# Nanobody edits against a Streptomyces CAP domain

The target is a CAP domain-containing protein from Streptomyces; the sequence shown may be one domain of a longer protein. The CAP family takes its name from cysteine-rich secretory proteins, antigen 5 and pathogenesis-related 1 proteins. The binder is a nanobody, a single antibody domain that contacts its target mainly through three loops, CDR1 to CDR3. Structures and binding changes alike are computed here; nothing was measured.

Target sequence: MQQSSPDEILALINAEREKAGCEPLTVDPRLAAAAQAHADDMAANGLTAHTGSDGSSDLARMEKAGYSPAGPSSENVSGPGHQSSKSHVDGWMASTRGHRAAILNCTYKQTGIGTNGEYAVELFAVQSR

Starting binder sequence: QVQLVESGGGSVQAGGSLRLSCAASGRTVSKYIMAWFRQAPGKERENVAVIAAKGRVSYYAESVKGRFTISRDNAKNTVYLQMNSLKPEDTAVYYCAAIPGPWDPNSNTVDDSYWGQGTQVTVSS

Computed backbone of the complex, before any changes:
């Protein structure tokens, strides 16, 4: 049974952004592909981390997907203990370690989200070069 | 409520070997990233090795690569550190940690981790 989805996470994230006065994020398919690949990697290894099992950074994964951030970018990751889209988003919003700050950063315009079981990844960017 | 108890420490001559165990209780740690840290007197605690929930090793400190091996047995709820070719510089209290949240290889600090009480390793020349 699928317990979380990228579309539901996006809707929840954009609801939080609206409360903060930010414009909604739009999905870029390259960011979505990079986020999904990393979610799959985290689930396959049981490792909640920004560094992929091959040593890749979030930026490297975006570049591999054909997305070259022209400005700031960031990544939120989530792992075991979250079994729904809302749980992932609530966890990020409760964080003081940069996860909430990324969601509420109004300069971001584009996003990509991936999920696999209890693992989720959201990438944030302004635009691609 | 995870409780971690390290064992297997002791005194050994340089060049010798020790195997540390970290037994977890209270709940299974099979979904957690597990790590070993060490702290020598007067020094900051340092990350020694990290192993992902499904058994892939994610990190060794440069000072221990090729000499130390981290492993886990999820059926026994236990993590191990095999320490070979020990040097006096390896003398420290070794701590096991269970890491529920994100881990970053560039950080030696892990918030919201569960820690054991430590086991002493002393390596004499």

Residues are numbered sequentially along each chain, not by an antibody scheme.

## The site and the starting interface

The site centres on a continuous target stretch, A43 to S53, which leaves a helix at N45 and runs on as a loop. Around it lie V77 on a strand, G79, P80, R97 and E118 in loops, and H99 in a helix. The surface is mixed: nonpolar at L47 and V77, polar at T48 and the two histidines, positively charged at R97 and negatively charged at E118.

In the starting model, binder CDR1 places K31 against target P80 and in a salt bridge with E118, while I33 rests on L47. In CDR2, A52 also meets L47, A53 and K54 pair through their backbones with G46 and N45, and the side chains of K54 and R56 hydrogen-bond to the target backbone at A43 and S53. In CDR3, P102 lies against T48 and V77, W103 pairs with T48 through its backbone, and P105 touches T51.

Each variant below is compared with the parent, the best design at that point.

## A53Y

This edit puts a large aromatic side chain in place of the small A53 in CDR2. The variant is expected to be a much weaker binder, so the starting design remains the parent. In the parent, A53 sits against target G46 and shares a backbone-to-backbone hydrogen bond with it. With Y53 the model offers no dependable placement, so no new contacts can be read. The likely problem is size, since tyrosine is far bulkier than alanine.

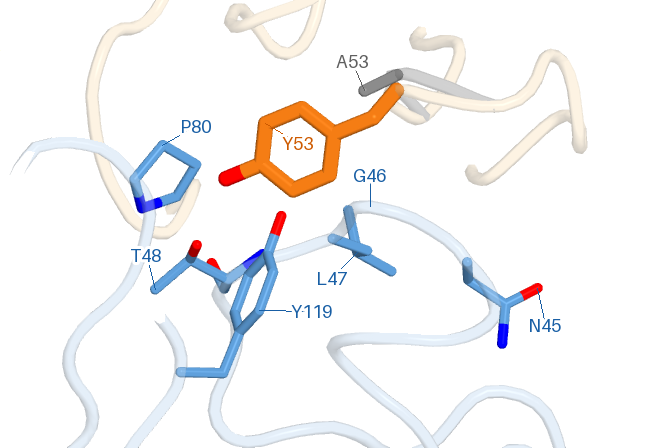
Close-up of A53Y laid onto the earlier design's pose, with the old side chain in gray, the new one in orange and target residues N45, G46, L47, T48, P80 and Y119 in blue. Throughout, dashed lines are the polar contacts of just the one model drawn; a bond that most other predictions lack is treated as absent in the text.

## A52G

Here A52, the CDR2 neighbour of A53, loses its methyl group. The modelled interface deteriorates, and the parent is unchanged. A52 rests on target L47 in the parent; the glycine variant has no reliable pose to compare. Glycine has no side chain to offer a nonpolar leucine, which may account for part of the loss.

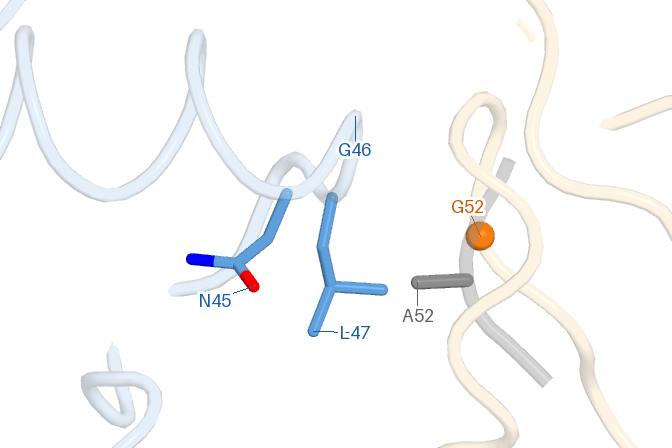
Close-up of A52G near target residues N45, G46 and L47.

## P102E

In CDR3, a rigid nonpolar proline gives way to a longer, negatively charged glutamate. The variant is expected to be a stronger binder and becomes the new parent. P102 touches target T48 and V77. E102 keeps both contacts and adds hydrogen bonds to H50 and H99. Glutamate's polar, charged end probably suits the two histidines better than proline, which has no polar side-chain group.

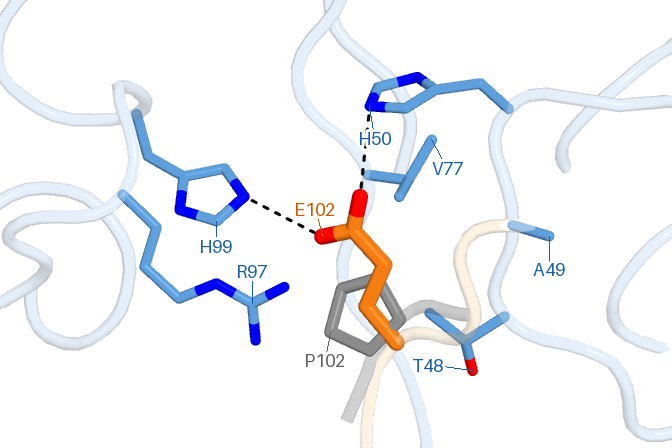
Close-up of P102E with target residues T48, A49, H50, V77, R97 and H99.

## T109F

T109, further along CDR3, has no steady contact with the target; this edit makes it a phenylalanine. The prediction is a weaker binder, and the P102E design stays the parent. F109 does gain a contact, lying against target R97, yet the interface as a whole is not improved. The contacts do not explain why, and they show that an added contact need not mean a better design.

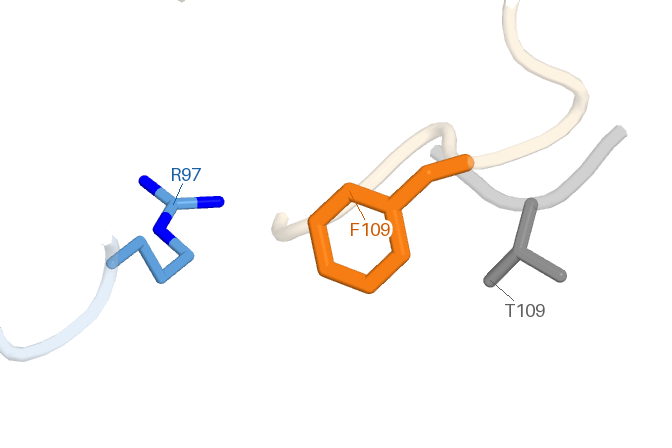
Close-up of T109F beside target residue R97.

## E102D

This edit keeps the negative charge at position 102 but shortens the side chain by one carbon. The modelled interface deteriorates sharply, and E102 is retained. In the parent, E102 reaches T48, V77, H50 and H99 on the target. For D102 the model settles on no trustworthy arrangement. Charge alone therefore seems insufficient; the shorter aspartate may not reach the same partners.

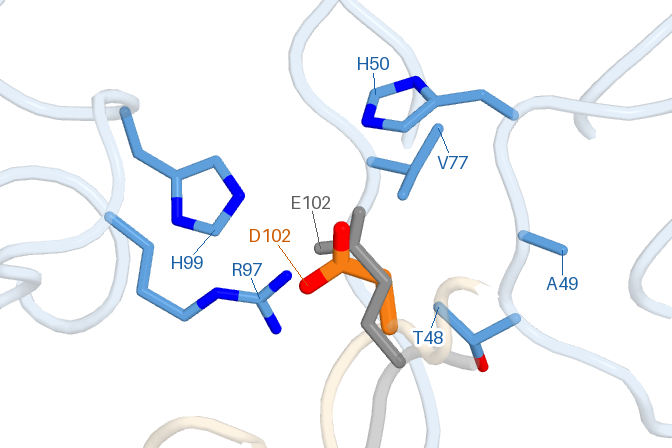
Close-up of E102D with target residues T48, A49, H50, V77, R97 and H99.

## A53S

Serine is only slightly larger than alanine, and it adds a hydroxyl. This variant is expected to bind about as well as the parent, which is not replaced. S53 keeps the packing and the backbone-to-backbone hydrogen bond with target G46, and its side chain adds a hydrogen bond to the G46 backbone. That extra bond brings no predicted gain, but the small side chain is evidently tolerated in the model.

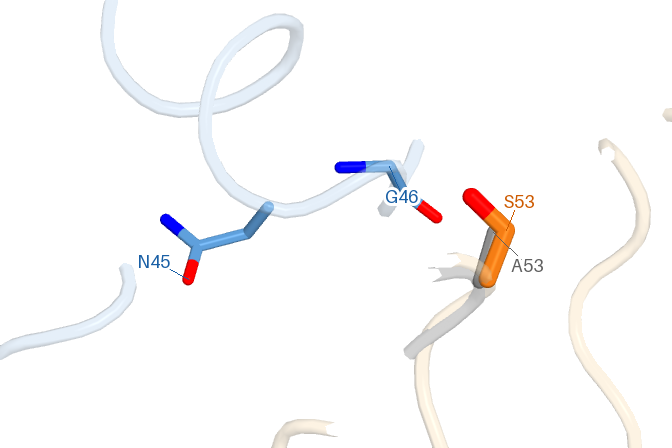
Close-up of A53S with target residues N45 and G46.

## E102G

Glycine at position 102 removes the side chain altogether. A much weaker binder is predicted, and the parent stands. The contacts E102 makes with target T48, V77, H50 and H99 all involve a residue that now has no side chain to offer, and the model gives no firm pose for the variant. Losing both the reach and the charge of glutamate is a plausible cause.

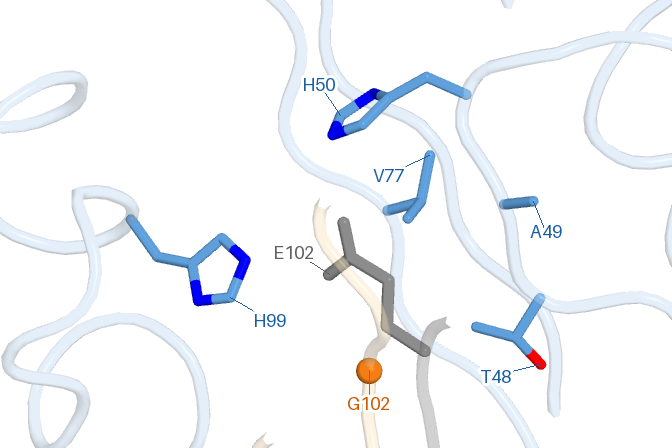
Close-up of E102G with target residues T48, A49, H50, V77 and H99.

## A53Y on the E102 parent

The first edit returns, this time in a parent that carries E102. Again the variant is expected to be a much weaker binder, and it is not carried forward. A53 still packs against target G46 and pairs with its backbone in the parent, whereas Y53 again lacks a credible placement. The change at position 102 does not make room for tyrosine here, which fits the inference that size is the obstacle.

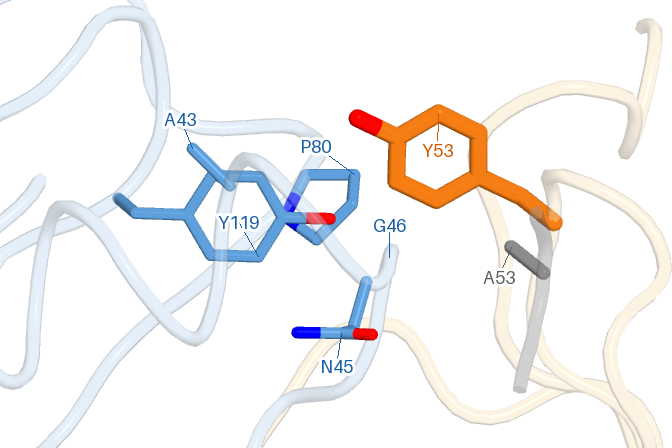
Close-up of A53Y on the later parent, with target residues A43, N45, G46, P80 and Y119.

## E102L

Leucine is roughly as bulky as glutamate but nonpolar and uncharged. The modelled interface becomes far worse, leaving the parent in place. E102 touches T48 and V77 and hydrogen-bonds to H50 and H99; L102 instead lies against A49 and H50. Leucine cannot form side-chain hydrogen bonds, so bulk without polarity appears to be a poor substitute at this spot.

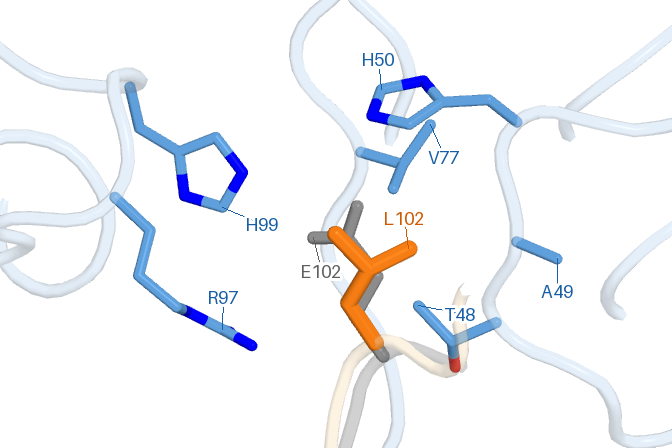
Close-up of E102L with target residues T48, A49, H50, V77, R97 and H99.

## G101V

G101 precedes E102 in CDR3 and has only a marginal contact with target T48. Replacing it with the branched valine is predicted to weaken binding greatly, and the parent is kept. The variant yields no pose firm enough to interpret, and so slight an original contact cannot explain so large a loss. One possibility is that valine restricts a backbone that glycine leaves flexible, disturbing the loop.

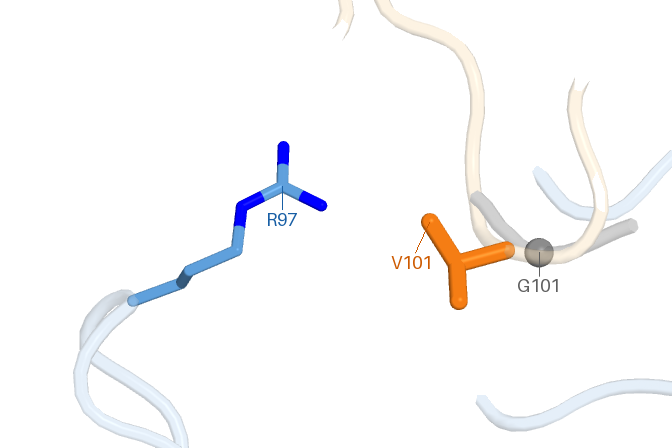
Close-up of G101V near target residue R97.

## K54G

This CDR2 edit strips the long, positively charged side chain from K54. The variant is expected to be a far weaker binder, and K54 stays. In the parent, that side chain hydrogen-bonds to the backbone of target A43 and the residue packs on N45, while its backbone pairs with N45. No dependable interface is modelled with G54. Glycine cannot supply the side-chain contacts, a likely contributor.

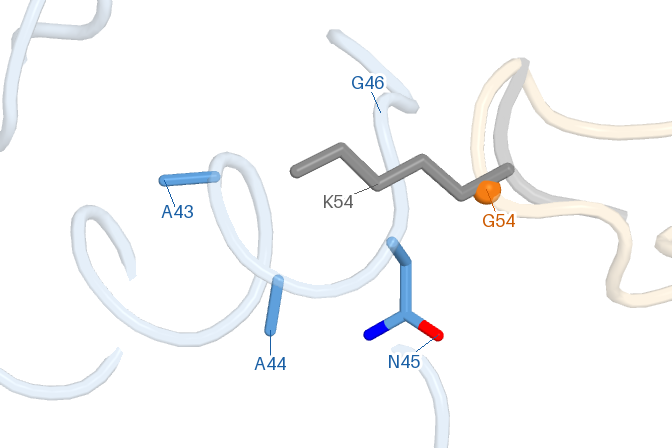
Close-up of K54G with target residues A43, A44, N45 and G46.

## A53K

Position 53 now receives a long, charged lysine. Predicted binding falls steeply, and the parent keeps its alanine. The close fit of A53 against target G46 has no readable counterpart in the variant, whose placement is uncertain. Like tyrosine, lysine is much larger than alanine, so size again offers the simplest reading.

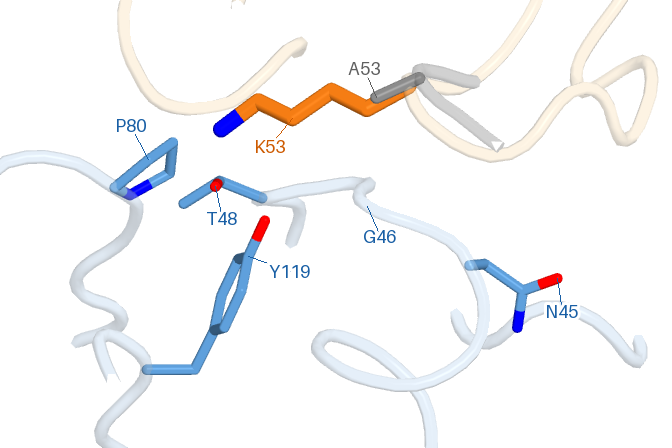
Close-up of A53K laid onto the earlier design's pose, with target residues N45, G46, T48, P80 and Y119.

## I33M

In CDR1, branched isoleucine becomes the longer, unbranched methionine. The variant is expected to be a much stronger binder and is the new parent, now carrying M33 and E102. I33 touches target L47 alone; M33 touches L47 and T48. Elsewhere, K54 gains a contact with A44 and V57 gains contacts with N45 and S53, while S58 loses one with L47. Methionine's longer nonpolar side chain may help it cover more of this surface, though the shifts in CDR2 could matter as well.

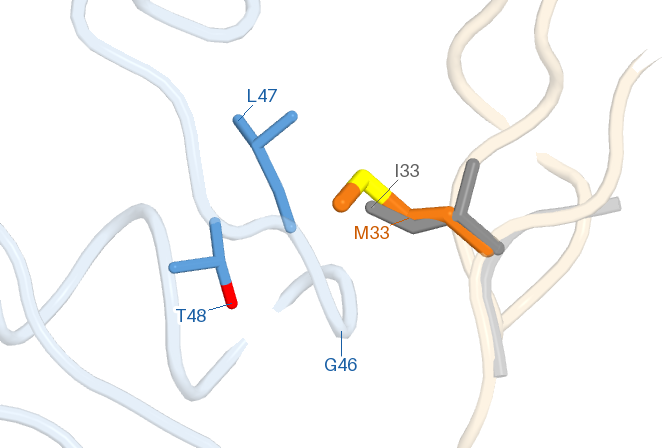
Close-up of I33M with target residues G46, L47 and T48.

## K54D

This edit swaps the positive charge at position 54 for a negative one on a shorter side chain. The modelled interface deteriorates drastically, and the parent is unchanged. There, K54 packs on target A44 and N45 and pairs with N45 through its backbone; D54 has no pose that can be trusted. Both the reversed charge and the lost length may contribute.

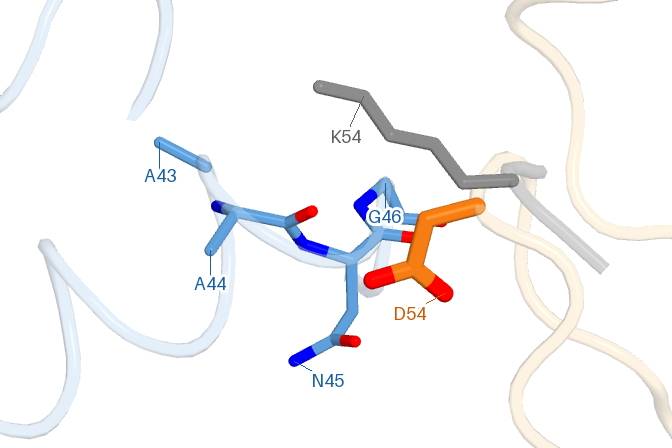
Close-up of K54D laid onto the earlier design's pose, with target residues A43, A44, N45 and G46.

## P100M

P100, near the start of CDR3, grazes target G79 and P80. With methionine there, predicted binding is about the same, and the parent is retained. M100 still grazes P80, and the binder's Y32 picks up a contact with P80. So peripheral a position leaves little to gain or lose, which agrees with the flat result.

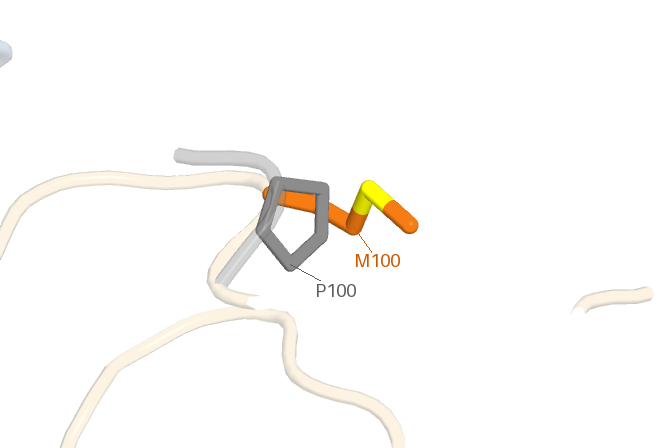
Close-up of P100M, with no target residue close enough to be drawn.

## K31Y

The edit replaces positively charged K31 in CDR1 with a neutral aromatic residue. A weaker binder is predicted, and K31 remains. K31 forms a salt bridge with target E118; Y31 has only a faint contact with P80, and A52 also loses its packing on L47. Tyrosine has no positive charge to pair with E118, a probable reason for the decline.

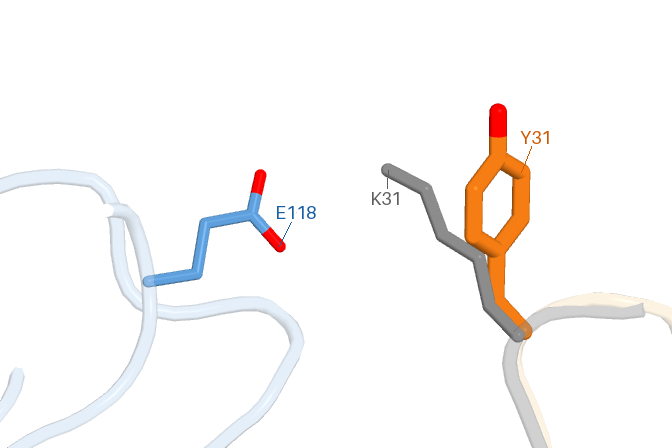
Close-up of K31Y with target residue E118.

## K54I

Isoleucine keeps some bulk at position 54 but removes the charge. The variant is expected to be a far weaker binder, so lysine is kept. The parent's contacts with target A44 and N45 cannot be traced in the variant, for which the model finds no convincing pose. A nonpolar side chain does not seem to replace lysine here.

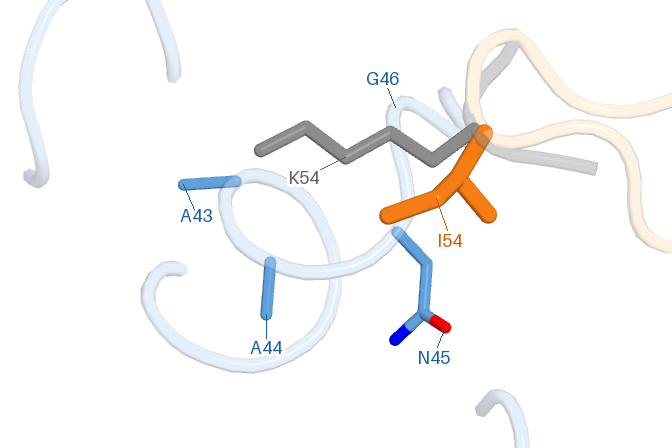
Close-up of K54I with target residues A43, A44, N45 and G46.

## A53H

The last edit places histidine, a ring of moderate size, at position 53. Its modelled interface is much worse than the parent's, and A53 is kept. Once more the contact with target G46 gives way to an unresolved placement. Histidine is smaller than tyrosine but still much larger than alanine, consistent with a tight limit on size.

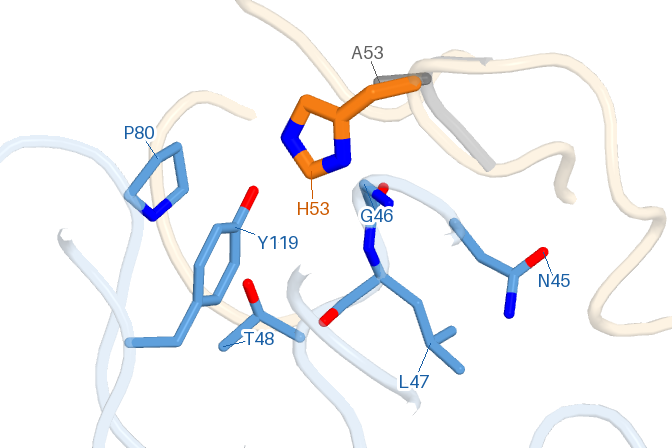
Close-up of A53H laid onto the earlier design's pose, with target residues N45, G46, L47, T48, P80 and Y119.

## The final design

The best design carries two edits, P102E and I33M, and is expected to be a much stronger binder than the start. Its interface is modelled with moderate confidence.

Final binder sequence: QVQLVESGGGSVQAGGSLRLSCAASGRTVSKYMMAWFRQAPGKERENVAVIAAKGRVSYYAESVKGRFTISRDNAKNTVYLQMNSLKPEDTAVYYCAAIPGEWDPNSNTVDDSYWGQGTQVTVSS

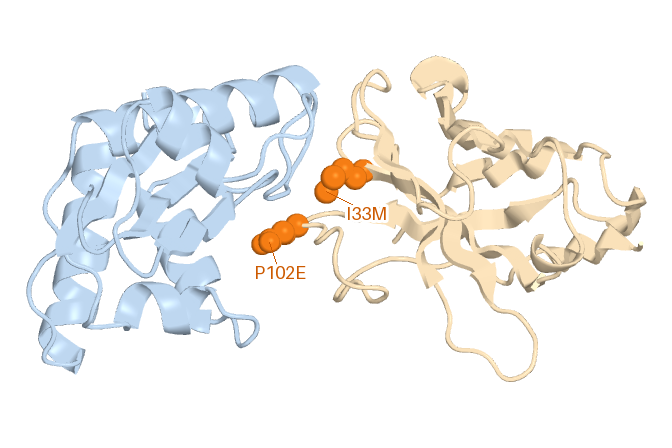
The whole final complex, with the target in pale blue, the binder in pale orange and the side chains that differ from the start as orange spheres.

## What this target wants from a binder

The predictions favor a binder that follows the target's A43 to S53 stretch closely with CDR2. Position 53, against G46, wants a very small side chain: alanine and serine are about equal, while tyrosine, lysine and histidine are all much worse. Position 52, against L47, favors alanine over glycine. Position 54, beside A44 and N45, favors lysine; glycine, aspartate and isoleucine all fail badly in the model, so neither bulk nor polarity alone appears sufficient.

In CDR1, position 33 favors a long, flexible nonpolar side chain over L47 and T48, with methionine well ahead of isoleucine. Position 31 favors a positive charge facing E118, though tyrosine is the only alternative tried.

In CDR3, position 102 favors glutamate, which combines length with a negative charge near H50 and H99. Proline is weaker, and aspartate, glycine and leucine are far worse than glutamate. G101 is best left alone, at least in preference to valine. Position 100 tolerates methionine without benefit, and phenylalanine at position 109 is best avoided despite its contact with R97. The final model also shows Y59 against L47 and T51, and D111 in a salt bridge with R97; neither position was varied, so their importance remains open.